# Substitutions in a minibinder against a nucleotidyl transferase domain protein

The target is a polymerase nucleotidyl transferase domain-containing protein from Alphaproteobacteria.

Target sequence: MALPVQSIRAVSEHRDVLQAVADLLRQGREKDVRHLLDDVSARSVGPFRSEAAAIAFLRDRLVASLRPKMVWLFGSRARGDARPDSDFDLLVVLPDGLSEAAYIPKAVAAPLVACGLPFDVVPCTWAAFMADRALDGTLVNRVVTEGRLLYQDRVLRRKGAA

Starting binder sequence: MDEEEAEKYMREKFDELAKKLGFKYTRSFFFHTGENLGYRIIYQKDTTKIRAEYHFTKDEVFLSVYENNKLKSEEILSVR

Predicted complex (target, then binder):
Amino acid sequence: MALPVQSIRAVSEHRDVLQAVADLLRQGREKDVRHLLDDVSARSVGPFRSEAAAIAFLRDRLVASLRPKMVWLFGSRARGDARPDSDFDLLVVLPDGLSEAAYIPKAVAAPLVACGLPFDVVPCTWAAFMADRALDGTLVNRVVTEGRLLYQDRVLRRKGAA
Amino acid sequence: MDEEEAEKYMREKFDELAKKLGFKYTRSFFFHTGENLGYRIIYQKDTTKIRAEYHFTKDEVFLSVYENNKLKSEEILSVR
């Protein structure tokens, strides 16, 4: 008695994972497999496997392209009350004295275009950041109070220890 | 106004008034925060700060008074 065989084309390095899933299904553990897959899907953010992976990508892309003084995450993603479709709110602190074109929000956001994540990038000059960080009611104060520092330039890390 | 005109206008408008009120000039600079582009002067007397800003995009002057880093008052003036 022959049952129809179903084949899934897969990369050879994934065969052991596929076999493990198939073994679980043969053991009657379909519900457990479904829950695991649902959990993974619920943790995904856009094209990334997790919020942490999305954040690391955004940080690294901004740093590589812009060489900022700091990058901060703020808003719901930093507070921990974000929905899956919430924006990534980013404050990008840039050196003073760049050309005006370098501070335009669209120019600062350019490294992130088409990344598959909803984001809002707020540029900020270093002088404004330092002046506002302690002043209640400013955006910068909210960011340093509620936000997460994602990146700080190496020179600032050494001076901040002093 | 261009940057040189804004700097001159703001210093001429506020330096003497701040001095009369017992405030000292501390620093000034051109700034960006988000879409706001401007020139800012900070005056200080003890724990009180006055932040005077000219915003290029709105052609307005913003004055903010902070006491111990808490906003106490603010006022927007038209440029004349």

All structures and binding outcomes here are computed predictions, and none is a laboratory measurement.

## Step 1: p.Thr33Ile

The starting binder is the first parent sequence. Its Thr33, in strand 1, only grazes target Pro123, Cys124 and Ala128. Is the design predicted to bind worse after p.Thr33Ile?

Prediction: No, it binds far better. Ile33 packs against target Ala128, and binder Phe29 gains contact with the same alanine. A longer, fully nonpolar side chain probably covers this helix surface better. The substitution is kept.

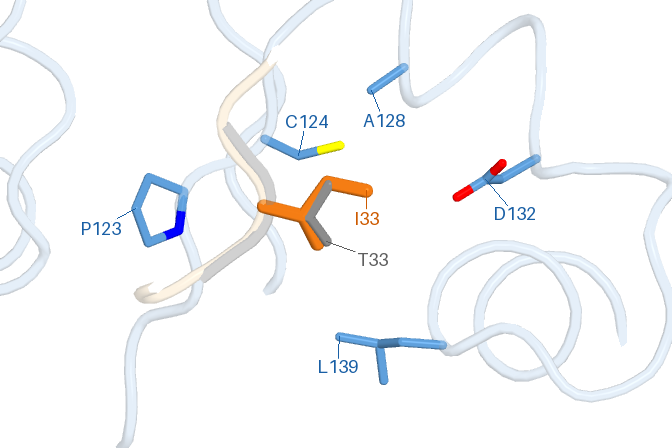
Binder p.Thr33Ile, with the old side chain gray, the new one orange, and target Pro123, Cys124, Ala128, Asp132 and Leu139 blue. Here and below, any dashes link polar atoms that lie close in one sampled model; a bond that most other predictions lack is treated as absent in the text.

## Step 2: p.Leu37Ile

Binder Leu37, in strand 2, makes marginal contact with target Glu100. Would p.Leu37Ile be expected to disrupt binding?

Prediction: No, it enhances binding. Ile37 is just as peripheral, but binder His32 gains a hydrogen bond to target Glu100. Side chains that branch at the beta carbon suit strands, so isoleucine may steady the sheet and help position His32. It joins the parent sequence.

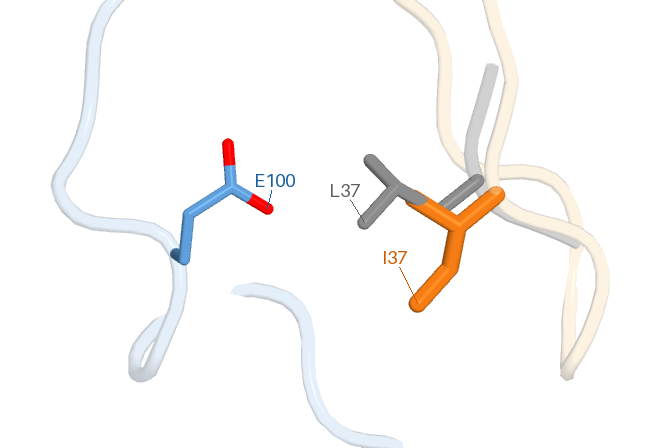
Binder p.Leu37Ile beside target Glu100.

## Step 3: p.Ile33Val

In strand 1, binder Ile33 rests on target Ala128. Will p.Ile33Val let the modelled binder engage the target more strongly?

Prediction: No, less strongly. Val33 merely brushes target Pro123, Cys124, Ala128 and Leu139, and binder Glu35 loses its contact with target Pro105. Valine is also nonpolar and branched, which suggests that the reach of isoleucine's extra carbon matters. Ile33 stays.

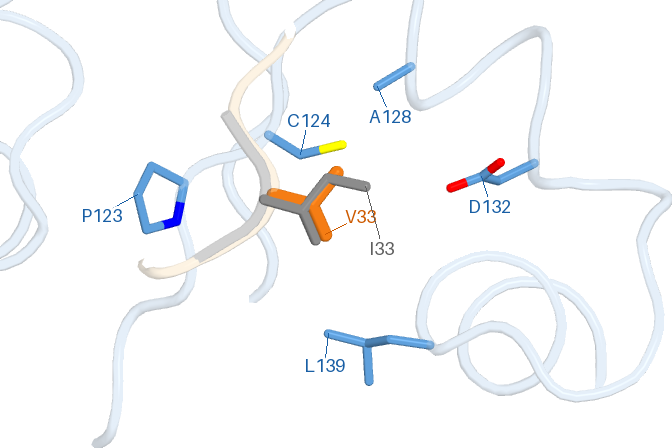
Binder p.Ile33Val with target Pro123, Cys124, Ala128, Asp132 and Leu139.

## Step 4: p.Gly34Ile

Binder Gly34, in the loop after strand 1, shares a backbone hydrogen bond with Pro123 in a target strand. How does p.Gly34Ile change predicted affinity?

Prediction: It probably lowers it greatly. The variant cannot be placed reliably on the target, so its contacts are unknown. Glycine may allow a backbone shape or a close approach that bulky isoleucine prevents. Gly34 is retained.

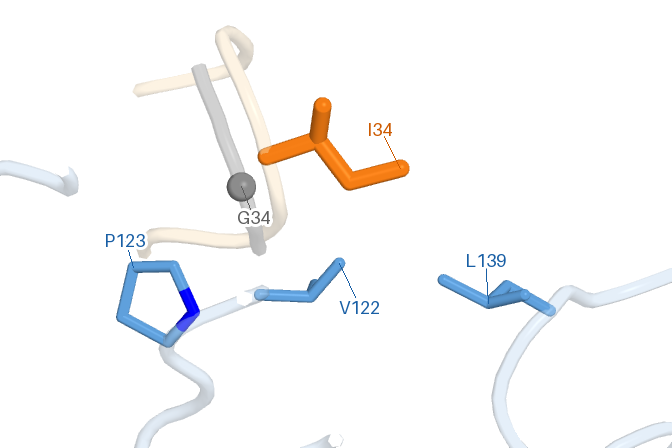
Binder p.Gly34Ile near target Val122, Pro123 and Leu139.

## Step 5: p.Phe29Tyr

Binder Phe29, in strand 1, lies across Ala127, Ala128 and Ala131 of a target helix. What is p.Phe29Tyr likely to do to computed binding?

Prediction: Likely diminish it. Tyr29 keeps target Ala127 and Ala128 but loses Ala131. Alanine side chains offer the added hydroxyl no hydrogen-bond partner, which may make it a poor match for this patch. The parent sequence is unchanged.

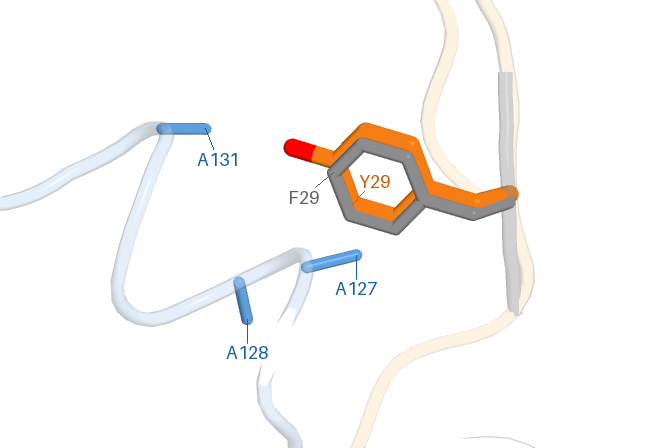
Binder p.Phe29Tyr with target Ala127, Ala128 and Ala131.

## Step 6: p.Phe30Ser

Binder Phe30, in strand 1, hardly reaches target Thr125. After p.Phe30Ser, is the design predicted to be a worse binder than the parent sequence?

Prediction: Yes, it binds far worse. Ser30 has the same faint contact, and binder Glu3 is no longer near the like charge of target Glu100. Neither explains the loss. The phenyl ring may instead support the binder's own fold. Phe30 stays.

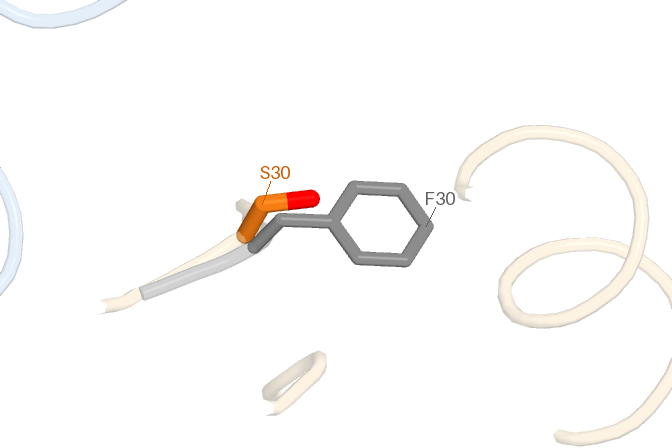
Binder p.Phe30Ser, with no target residue close enough to be drawn.

## Step 7: p.Arg27Leu

Binder Arg27, in strand 1, has no consistent contact with the target. Would p.Arg27Leu disrupt modelled binding?

Prediction: No, it enhances binding. Leu27 has no lasting target contact either, so the benefit seems indirect. Leucine might improve packing within the binder, or removing the positive charge might help. The substitution is carried forward.

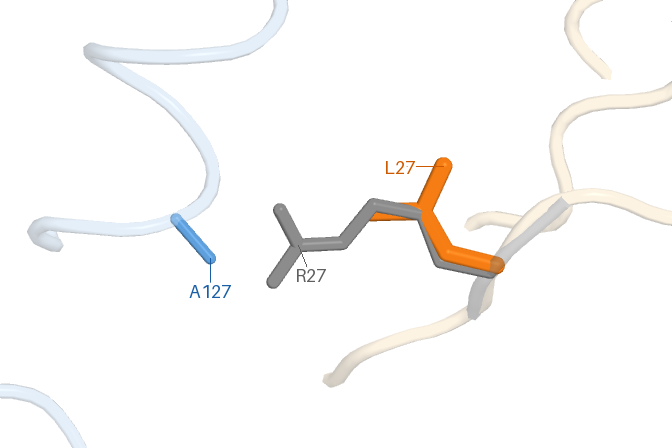
Binder p.Arg27Leu, shown with target Ala127.

## Step 8: p.Asn69Tyr

Binder loop residue Asn69 nestles against target Ala134 and Leu135, and its backbone hydrogen-bonds to that of target Asp136. Is p.Asn69Tyr expected to let the binder engage more strongly?

Prediction: No, much less strongly, and no dependable bound arrangement emerges. Asparagine readily adopts turn conformations that most residues disfavor, so tyrosine may distort the binder loop or crowd the target loop facing it. Asn69 is retained.

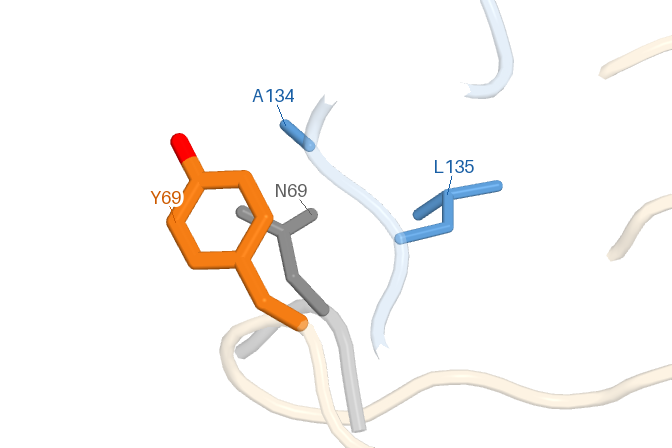
Binder p.Asn69Tyr, overlaid on the parent sequence's pose, with target Ala134 and Leu135.

## Step 9: p.Phe29Tyr

The parent sequence now includes Leu27, and its Phe29 still covers target Ala127, Ala128 and Ala131. How does p.Phe29Tyr change computed affinity in this background?

Prediction: It probably lowers it again. This time Tyr29 keeps all of these contacts, so losing target Ala131 cannot be the whole explanation for step 5. The cost of holding a hydroxyl against a nonpolar surface would fit both results. Phe29 stays.

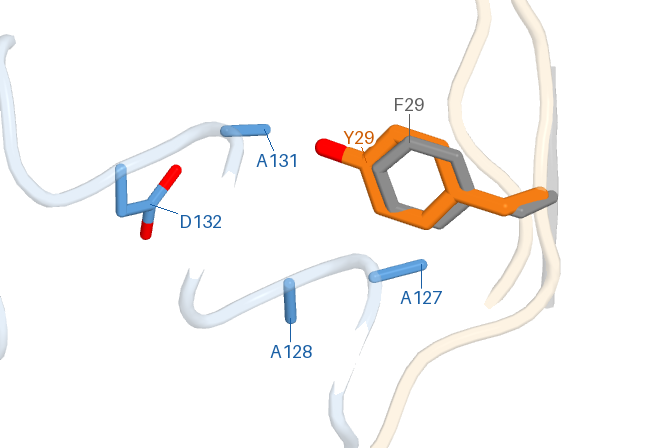
Binder p.Phe29Tyr with target Ala127, Ala128, Ala131 and Asp132.

## Step 10: p.Lys49Ile

Binder Lys49, in strand 3, skims target Leu135. What is p.Lys49Ile likely to do to predicted binding?

Prediction: Likely nothing. Ile49 touches target Leu135 just as lightly. A more hydrophobic side chain helps an interface mainly when it buries surface, and this position seems too peripheral for that. The parent sequence keeps Lys49.

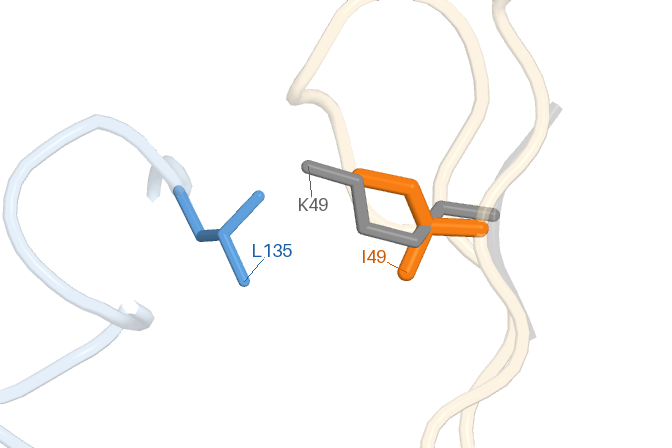
Binder p.Lys49Ile near target Leu135.

## Step 11: p.His32Ser

Binder His32, in strand 1, hydrogen-bonds to target Glu100, packs against target Tyr103 and Thr125, and pairs with Thr125 through backbone hydrogen bonding. Is the design predicted to bind worse after p.His32Ser?

Prediction: Yes, far worse. Ser32 preserves the backbone bonding and the Tyr103 contact, but loses the Glu100 bond and the packing with Thr125. Binder Phe30 now meets target Glu100 and Tyr103, while binder Glu3 leaves the vicinity of Glu100. Serine is probably too short to do the ring's work. His32 stays.

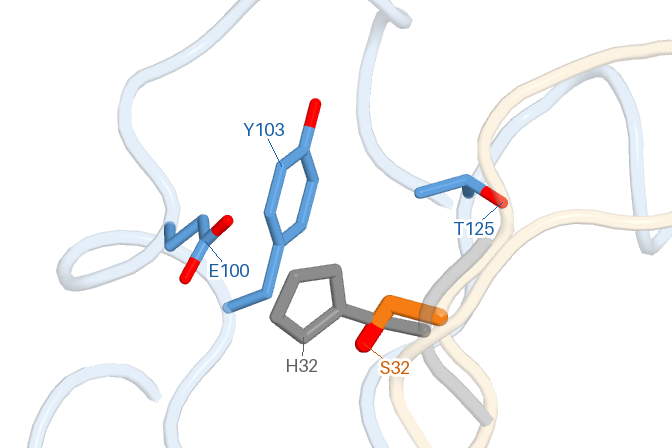
Binder p.His32Ser with target Glu100, Tyr103 and Thr125.

## Step 12: p.His32Asp

Binder His32 again starts in contact with target Glu100, Tyr103 and Thr125. Would p.His32Asp be expected to disrupt binding?

Prediction: Yes, binding is severely disrupted, and the variant has no trustworthy position on the target. Aspartate lacks the ring and would put a negative charge near Glu100, plausibly exchanging a hydrogen bond for repulsion. The substitution is dropped.

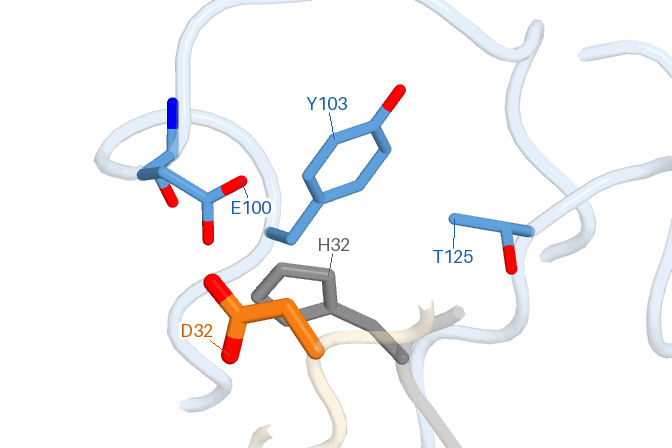
Binder p.His32Asp, overlaid on the parent sequence's pose, with target Glu100, Tyr103 and Thr125.

## Step 13: p.Tyr66Ile

Binder Tyr66, in strand 4, leans on target Leu135. Will p.Tyr66Ile let the modelled binder engage more strongly?

Prediction: No, less strongly. Ile66 still contacts Leu135, but binder Arg51 loses its salt bridge to target Asp132, and binder Asn69 no longer packs with target Ala134 and Leu135. Binder Leu71 gains a backbone hydrogen bond to target Asp136 and contact with target Gly137. Without the broad ring, this edge of the interface appears to settle less favorably. Tyr66 is retained.

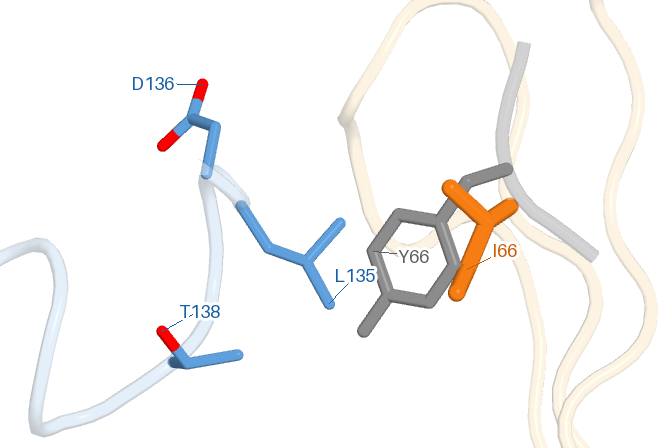
Binder p.Tyr66Ile with target Leu135, Asp136 and Thr138.

## Step 14: p.Phe29Val

The ring of binder Phe29 spans target Ala127, Ala128 and Ala131. How does p.Phe29Val change predicted affinity?

Prediction: It probably lowers it sharply. Val29 reaches only target Ala127. Alanines protrude little, so the binder likely has to supply the bulk here, and being nonpolar is not enough. Phe29 stays.

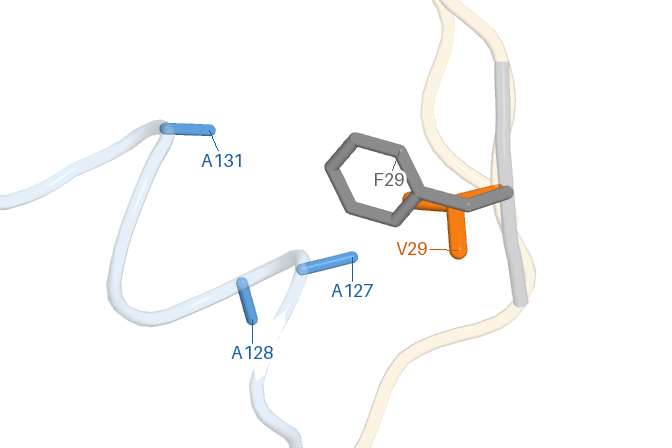
Binder p.Phe29Val with target Ala127, Ala128 and Ala131.

## Step 15: p.Lys70Ile

Binder Lys70, in strand 5, has only glancing contact with target Asp136. What is p.Lys70Ile likely to do to computed binding?

Prediction: Likely diminish it greatly, with no reliable model of the complex. So light a contact does not explain so large an effect. Isoleucine may strain the adjoining turn at binder Asn69, or lysine may offer longer-range attraction to the acidic target surface. Lys70 is retained.

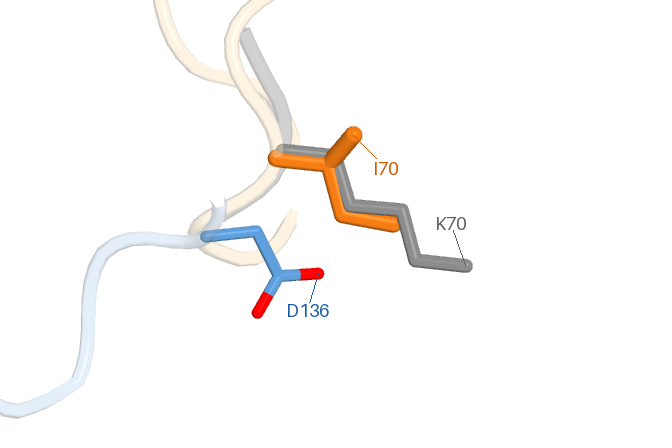
Binder p.Lys70Ile, overlaid on the parent sequence's pose, with target Asp136.

## Step 16: p.Ile37Val

Binder Ile37, in strand 2, is just within reach of target Glu100. Is the design predicted to be a worse binder after p.Ile37Val?

Prediction: No, it binds about the same. Val37 keeps the marginal contact. Valine shares the beta branching that leucine lacks, consistent with strand preference mattering more than size here. The parent sequence keeps Ile37.

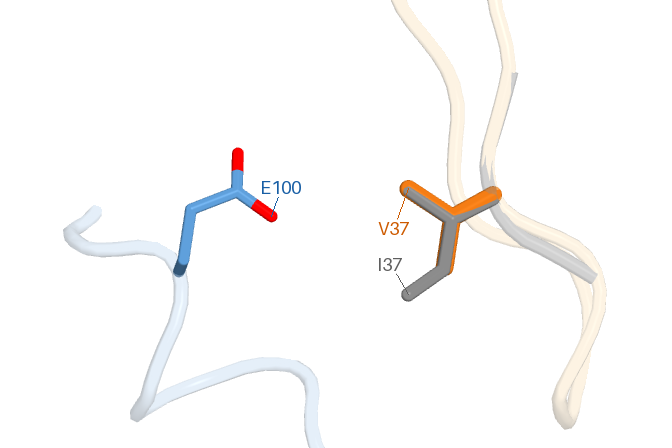
Binder p.Ile37Val beside target Glu100.

## Step 17: p.His32Gly

Binder His32 contacts target Glu100, Tyr103 and Thr125, and p.His32Gly removes its side chain entirely. Would this disrupt modelled binding?

Prediction: Yes, binding is heavily disrupted. Gly32 retains only the backbone hydrogen bonding with Thr125. Binder Phe30 gains contact with target Tyr103, binder Phe29 loses target Ala128, and binder Glu3 is no longer near target Glu100. Backbone pairing alone seems insufficient, and glycine may also loosen the strand. His32 stays.

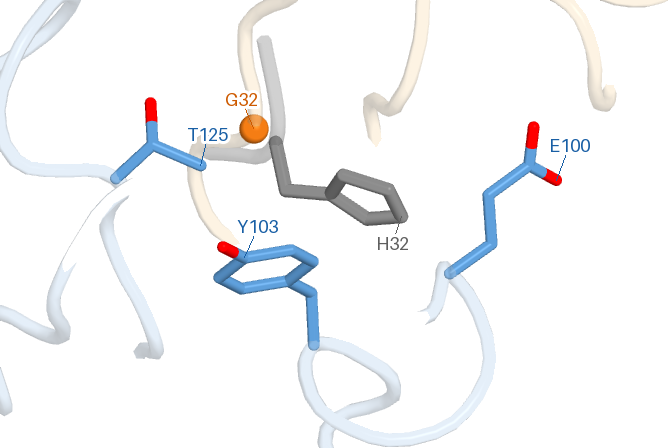
Binder p.His32Gly with target Glu100, Tyr103 and Thr125.

## What the predictions favor

The best design in the series carries p.Arg27Leu, p.Thr33Ile and p.Leu37Ile. It is predicted to bind far better than the starting binder, and its interface is modelled with confidence.

Final binder sequence: MDEEEAEKYMREKFDELAKKLGFKYTLSFFFHIGENIGYRIIYQKDTTKIRAEYHFTKDEVFLSVYENNKLKSEEILSVR

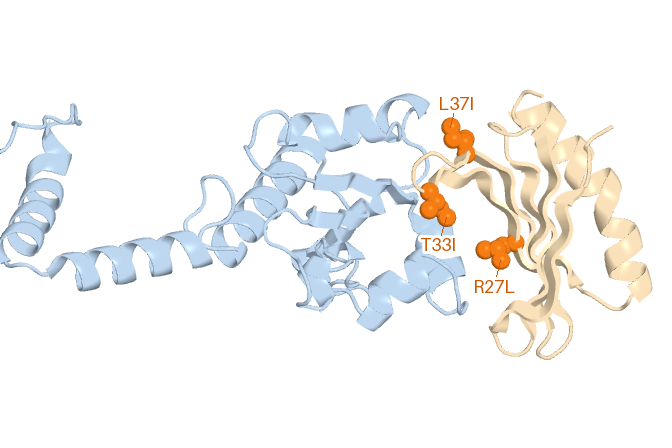
The whole final complex, with the target pale blue, the binder pale orange, and side chains that differ from the start as orange spheres.

The predictions favor a binder whose first strand and following loop pair with the target backbone at Thr125 and Pro123. Histidine at binder position 32 adds ring packing and a hydrogen bond to target Glu100, and glycine is preferred at 34. The target's Ala127, Ala128 and Ala131 patch calls for large nonpolar side chains, here binder Phe29 and Ile33.

Along the target loop from Ala134 to Asp136, the predictions favor keeping the binder's aromatic Tyr66 and polar Asn69 and Lys70. Binder Arg40 and Arg51 form salt bridges with target Asp132, though neither is varied here. Positions with little or no target contact also count, with leucine favored at binder position 27, phenylalanine at 30, and isoleucine or valine at 37. Position 49 accepts lysine or isoleucine.

In the binder, the predictions argue against shorter side chains at 29, 30 and 33, a ring hydroxyl at 29, small or acidic residues at 32, tyrosine at 69, and isoleucine at 34, 66 or 70.